Client: My target is a DUF1995 family protein from Anthocerotibacteraceae.

Target sequence: MQMLPLTFPAVARQARDSLVQALADGHKRLAIDIQTFRKTGPAVFQPLLESLPSPSVAIFGTGNSGLGKIEWGEGPWVLLDSGEALPYLSRLRFEAMILMDASSIENEPMQKFWQAADLRPLVMVSCWPEAPGVIGLGRGREKERTLLRKQMTVAYYLQAFRFQPLVIRRAYPGPWQLWLTDSNQLQLLAEQEEPFTPKTLQTLTRKQPSVSLEERFQAFWNGPRYFRAWE

Starting minibinder: MTDKEKLVKDLKDYIKTMNRAFKKFLKKLRKFLKDNGISPELQEKIIEKQREKFREGAKESAKEFTEEWIVFHWDEDE

This is the structural model for those sequences.
Amino acid sequence: MQMLPLTFPAVARQARDSLVQALADGHKRLAIDIQTFRKTGPAVFQPLLESLPSPSVAIFGTGNSGLGKIEWGEGPWVLLDSGEALPYLSRLRFEAMILMDASSIENEPMQKFWQAADLRPLVMVSCWPEAPGVIGLGRGREKERTLLRKQMTVAYYLQAFRFQPLVIRRAYPGPWQLWLTDSNQLQLLAEQEEPFTPKTLQTLTRKQPSVSLEERFQAFWNGPRYFRAWE
Amino acid sequence: MTDKEKLVKDLKDYIKTMNRAFKKFLKKLRKFLKDNGISPELQEKIIEKQREKFREGAKESAKEFTEEWIVFHWDEDE
């Protein structure tokens, strides 16, 4: 049984391995959703870039132009700003596309990138608190993204709830998993083929122990306990 | 009580709890700063910076608390 990751390199390895397997299985529209309480550095993206069919195009959101200034290792990829990418895409030969912070890309450019990828793999990566939550919690832009995501295979998913000692993980081709992360233990509570819904989560967690005042403040101030245990 | 009324009650209790916990955090921080010889003027600047962080974070955390509450406690079939 694969344990929950406790470091950024472990997350990156799990996401990469899941992406490679999903690509090998012929999936063309893939999501990678990694919630973190702090910004994830290039370490998460580098192994994903390295695992794509070559050559690849990596598109970052306009508001995240700092990713375009980061020195990525040598490899057969081109980095493009989402606001400028479309003219270059028509002139580039590429075998795969990755959107490195899909949550920062507006819906209209997103649709055009989706079309431009054509029959080639497209990977949507979200590494911020805006990662999709449980089904049915859509918001404006996220609601439209939910429609796109229904056409996608989730290669990797990691979400820690702030006010519950719970983590959801999916590592393709494995099932969706719900973990209890209370105290010093990581305990698998459930596995299923479909994403968890609010009703399923309520049923599975009805008898959770309450959390102390101090832990609630720590969760507010320093993030979910799960992430606070990371090295 | 309805789910809406329960949510409002729990949100108010959460806010009270966070304000109380932050107050305790500030007391500990003041003691730490004083014990390490930080000037009173610099102490107040540091404390006010923490208050600003708390005010900004509290709005977002109230939204997140509500969203998680709905996931785990709201029964749309009732």

Consultant: Every structure and effect here is a computed prediction, with no experimental confirmation.

Client: Would Q50->M + E64->D help or hurt the interaction?

Consultant: Neither, by the prediction, so the starting design remains the template. On the binder's second helix, M50 rests against target W221, which Q50 only grazes. The shorter D64 keeps the salt bridge to target R162 but loses target F163. Gains and losses may cancel.

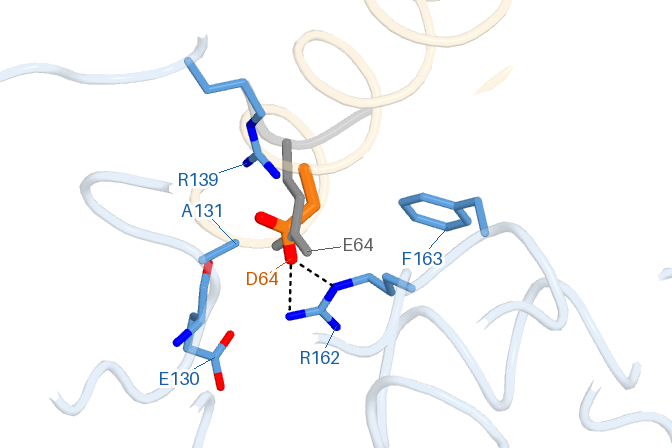
E64->D near target R162 and F163, with the old side chain gray, the new one orange and target residues blue. Each close-up shows one of several predicted models, with close polar atoms joined by dashes; only those that persist from model to model count as bonds in the text.

Client: Should I expect M18->Q to bind less well than the template?

Consultant: No, comparable binding is expected, and the template stays. M18, on the first helix, lies against target R216, F217 and F220. Glutamine keeps only F217, while binder E68 gains a hydrogen bond to the target's Q164 backbone, which may compensate.

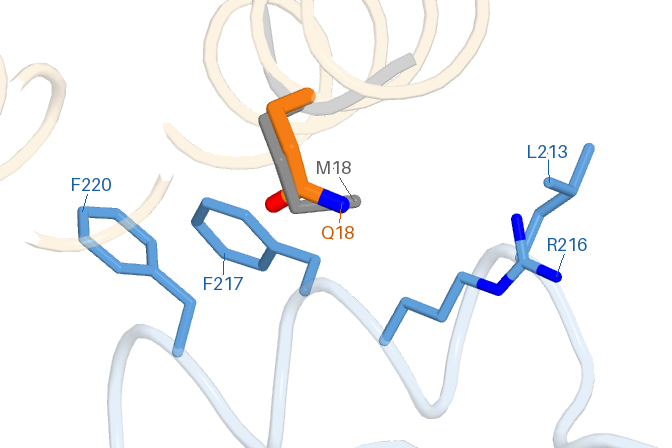
M18->Q beside target R216, F217 and F220.

Client: What's the verdict on E67->R + E68->A?

Consultant: Unfavorable: much weaker predicted binding, with no reliable placement on the target. In the template, E67 forms a salt bridge with target R139, and E68 hydrogen-bonds to the backbone of target R162 and F163. Arginine could repel R139, and alanine's side chain cannot make those bonds. Either might explain the drop.

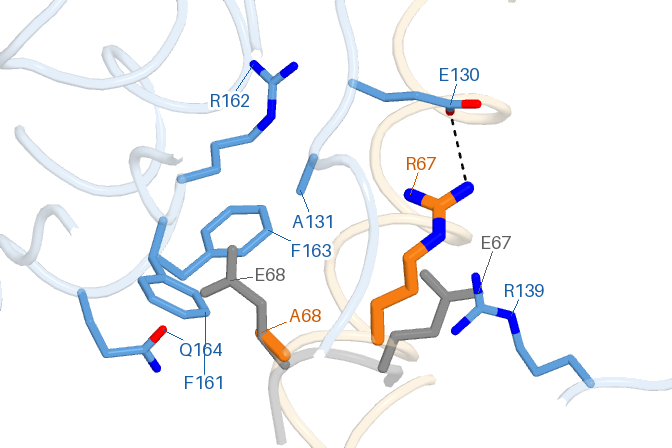
E67->R + E68->A with target R139, F161, R162 and F163.

Client: Does T17->S + V71->I improve complementarity?

Consultant: Yes, predicted binding improves, and this becomes the template. The smaller S17 eases away from target L213, which binder A21 now meets. Late in the second helix, I71 keeps the backbone hydrogen bond to target Q202 but loses valine's contacts with target L137 and P198. These shifts don't clearly explain the gain or single out either change.

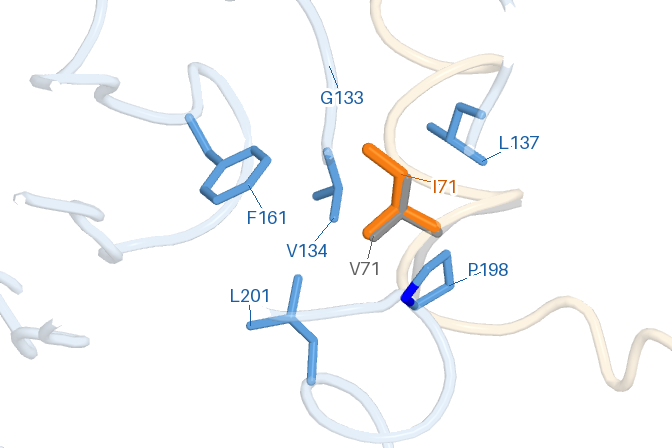
V71->I among target V134, L137, P198 and L201.

Client: Does F72->H reduce predicted affinity?

Consultant: Yes, predicted affinity falls sharply, and the binder's position becomes uncertain. F72 nestles among target F161, Q164, L166 and L201, a largely hydrophobic pocket. Histidine's smaller, more polar ring probably suits it poorly. As this change comes alone, the loss belongs to position 72.

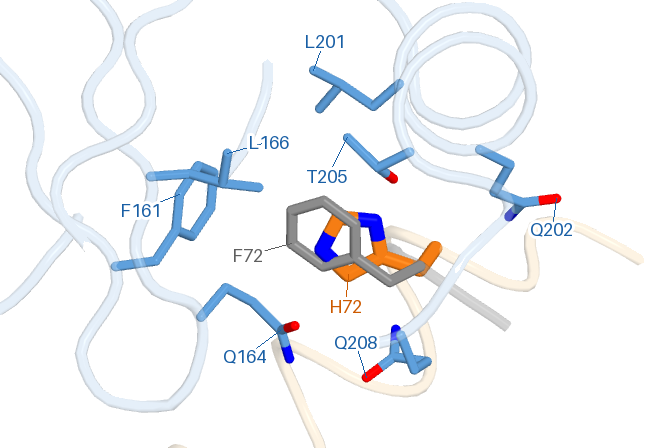
F72->H, laid onto the template's pose, with target F161, Q164, L166 and L201.

Client: Would ordering R20->L + F72->W give me a better binder?

Consultant: No, a much worse one is predicted. Neither residue at binder position 20 makes lasting contact with the target. W72 keeps phenylalanine's partners and also reaches target T205, so extra contact needn't mean better fit. The larger ring may crowd the pocket, though R20->L could contribute.

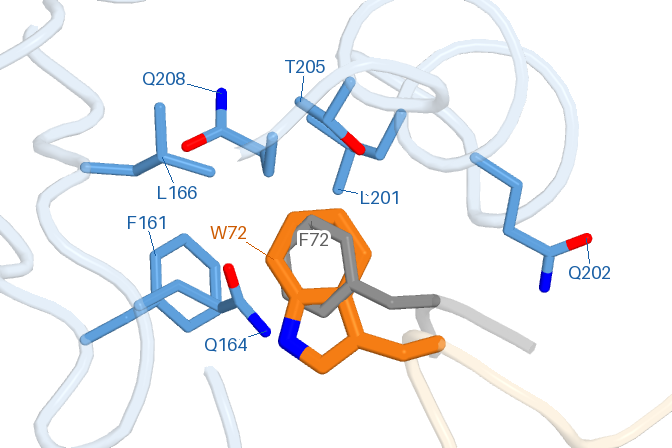
F72->W with target F161, L166, L201 and T205.

Client: Would F54->E + F65->L help or hurt?

Consultant: Hurt, according to the prediction. Both lie on the second helix. F54 sits against target F220 and W221, whereas E54 keeps only W221, and binder F25 and K53 lose that tryptophan. L65 still meets target F163. A charge against aromatic rings is the likelier problem, but the changes aren't separated.

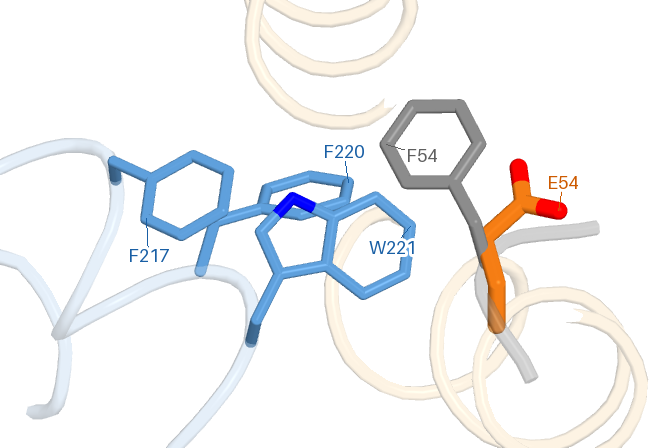
F54->E facing target F217, F220 and W221.

Client: Is M18->D + A21->V predicted to bind less well than the template?

Consultant: Yes, weaker binding is predicted. V21 retains alanine's contacts with target L213 and F217, but D18 keeps only F220 of methionine's partners. Since glutamine is tolerated there, I suspect aspartate's charge or short reach more than polarity itself. Valine's added bulk may also matter.

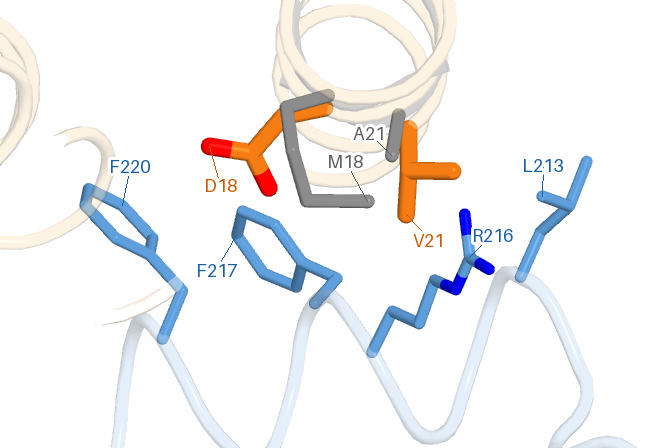
M18->D + A21->V with target L213, R216, F217 and F220.

Client: How do you judge F54->Y + F72->L?

Consultant: Unfavorable: predicted binding is far weaker, with no dependable docked arrangement. Tyrosine adds a hydroxyl where F54 meets target F220 and W221. Leucine stays hydrophobic but lacks the flat ring that F72 sets beside target F161. Earlier candidates make me suspect position 72, without clearing 54.

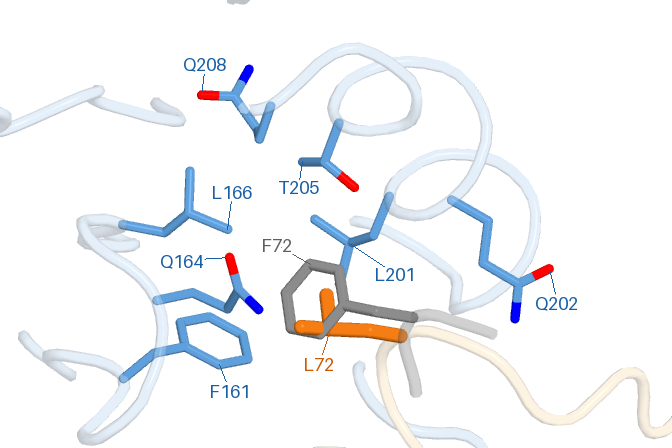
F72->L amid target F161, Q164, L166 and L201.

Client: Does F22->Y + F54->Y make for a better fit?

Consultant: No, modelled binding worsens. Y22, on the first helix, keeps target W221 but loses F217, while Y54 keeps target F220 but loses W221. The hydroxyls may sit badly in this aromatic cluster. The binder still docks with Y54, which further implicates leucine in the previous candidate.

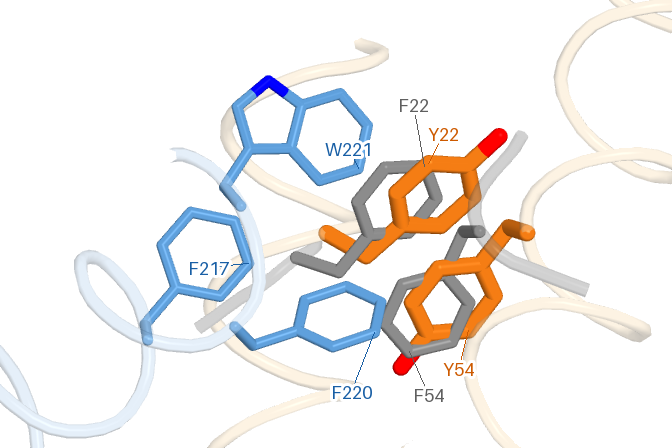
F22->Y + F54->Y around target F217, F220 and W221.

Client: Does M18->W + I71->N lower the computed affinity?

Consultant: Yes, predicted affinity drops steeply, and no trustworthy complex emerges. Tryptophan may be too bulky for methionine's place against target F217 and F220. I71 bonds to target Q202 through its backbone, which asparagine could also do, but a polar side chain may suit the hydrophobic surroundings poorly. Either could be responsible.

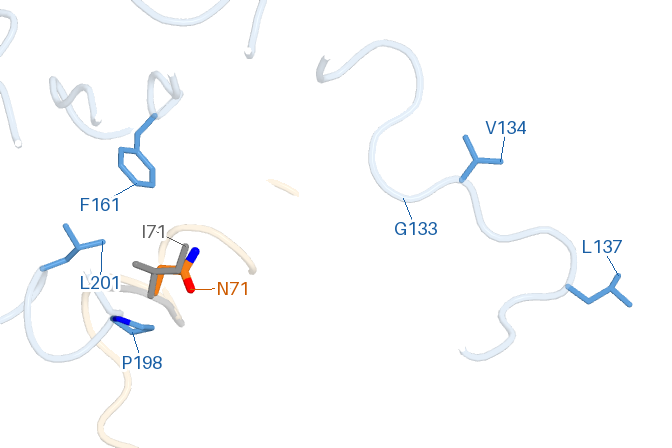
I71->N near target V134, L137, P198 and L201.

Client: Would Y14->F be a better binder to order?

Consultant: Yes, it is predicted to be better, and it becomes the template. This first-helix ring lies against target F163 with or without its hydroxyl, and binder A21 loses target L213. The contacts don't explain the gain, though shedding a polar group beside a hydrophobic neighbor may make burial easier.

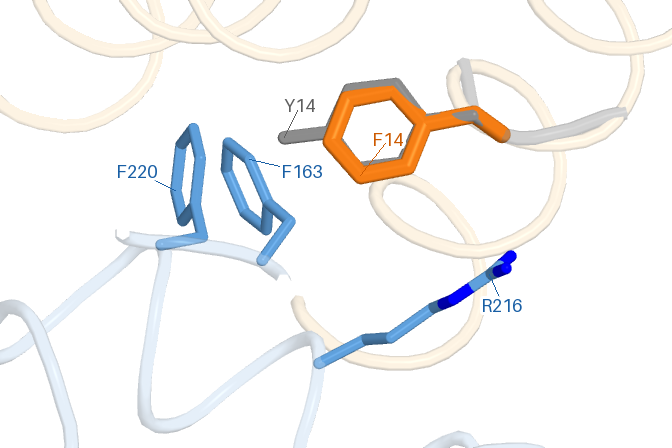
Y14->F with target F163, R216 and F220.

Client: Would S61->N + E64->Q help or hurt?

Consultant: Help, in the prediction, so both enter the template. S61 simply touches target F220. N61 keeps that contact, reaches target F163, and hydrogen-bonds to target R162 and the F220 backbone. Q64 trades the R162 salt bridge for a hydrogen bond and loses F163, while binder F14 gains target R216 and F220. Bridging two parts of the target plausibly helps, though the credit belongs to the pair.

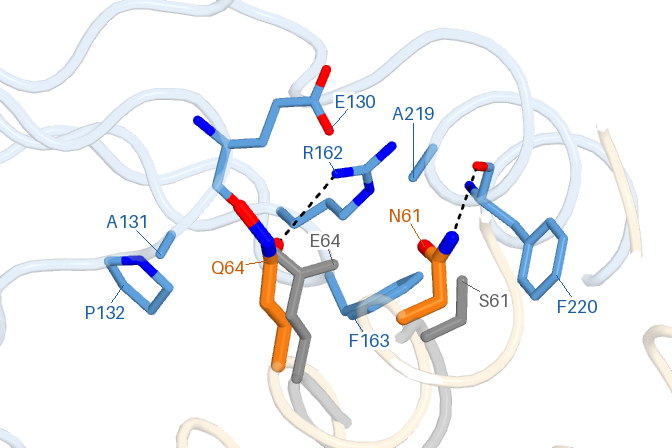
S61->N + E64->Q with target R162, F163 and F220.

Client: Should I expect K53->E + E60->S to bind less well?

Consultant: Yes, it is predicted to bind more weakly. On the second helix, K53 lies along target W221, which E53 hardly reaches. Lysine's long chain and positive charge probably suit that ring better. S60 also gives up a faint contact with target E130, so lysine may not be the whole story.

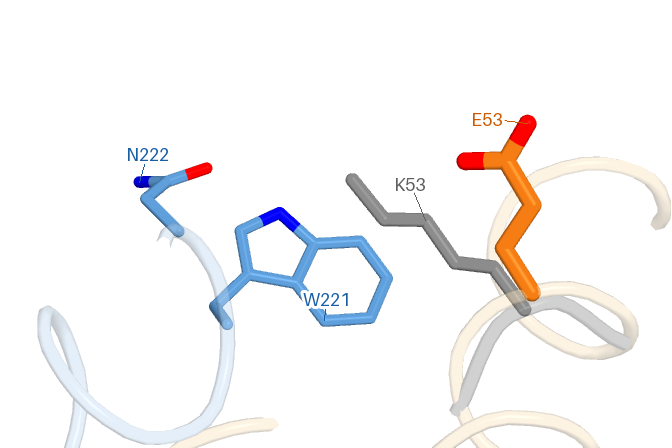
K53->E beside target W221 and N222.

Client: And the verdict on E76->K + D77->E?

Consultant: Indifferent: no real change in predicted binding, so the template stands. In the binder's tail, E76 and D77 only brush target P198 and K199, respectively, and their replacements make no lasting contact. These positions appear peripheral.

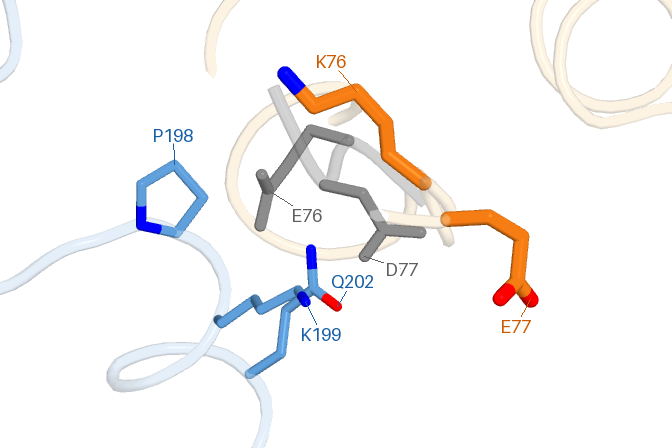
E76->K + D77->E near target P198, K199 and Q202.

Client: Does F22->G + F72->S improve the fit?

Consultant: No, predicted binding is far worse, and the binder finds no convincing position. Glycine removes the ring resting on target F217 and W221 and may loosen the first helix. Serine would leave the pocket by target F161 and L166 mostly empty. Both hydrophobic anchors probably suffer.

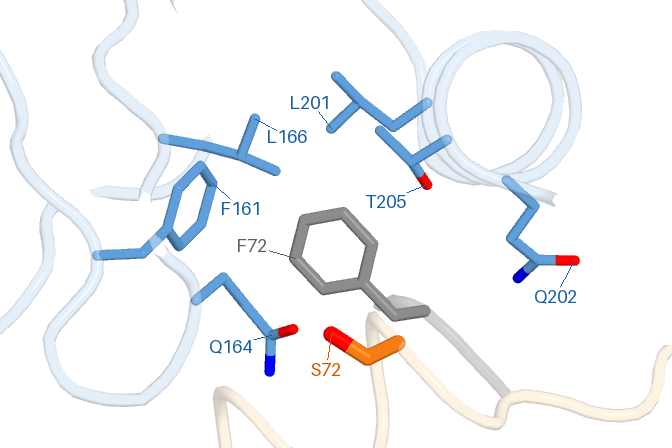
F72->S, laid onto the template's pose, with target F161, Q164, L166 and L201.

Client: Which design comes out best overall?

Consultant: The one carrying Y14->F + T17->S + S61->N + E64->Q + V71->I. It is predicted to bind far better than the start, with a confidently modelled interface.

Its sequence: MTDKEKLVKDLKDFIKSMNRAFKKFLKKLRKFLKDNGISPELQEKIIEKQREKFREGAKENAKQFTEEWIIFHWDEDE

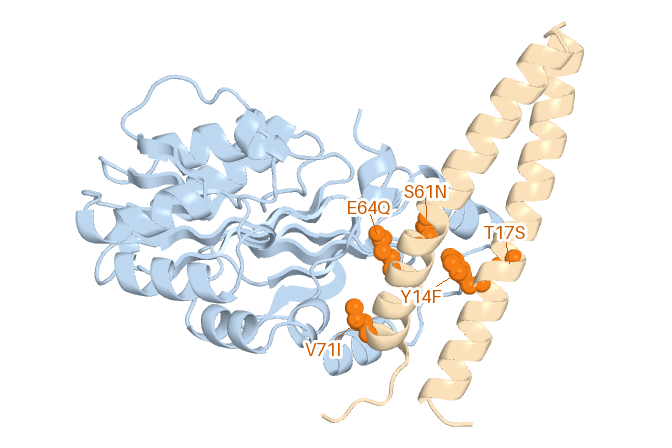
The final complex, with the target pale blue, the binder pale orange and side chains that differ from the start as orange spheres.

Client: What does this target want from a binder?

Consultant: The predictions favor hydrophobic cover in two areas. One is the pocket around target F161, L166 and L201, filled by binder F72. Every candidate replacing that phenylalanine fares far worse, though only histidine is tried alone. The other is the target helix bearing F217, F220 and W221, covered by binder M18, F22, F25 and F54, with K53 alongside. Position 18 also accepts glutamine.

Between them, the predictions favor phenylalanine over tyrosine at binder 14, against target F163, and the neutral amides N61 and Q64 together at target R162. Keep E68 for its hydrogen bonds to the target backbone, and the backbone bonds from I71 and W74 to target Q202. S17 and I71 are favored as a pair, while positions 76 and 77 look permissive.

Judging from paired changes, avoid acids at binder 18, 53 and 54, tyrosines at 22 and 54, stripping the ring from 22, tryptophan at 18 with asparagine at 71, and losing E67 and E68 together.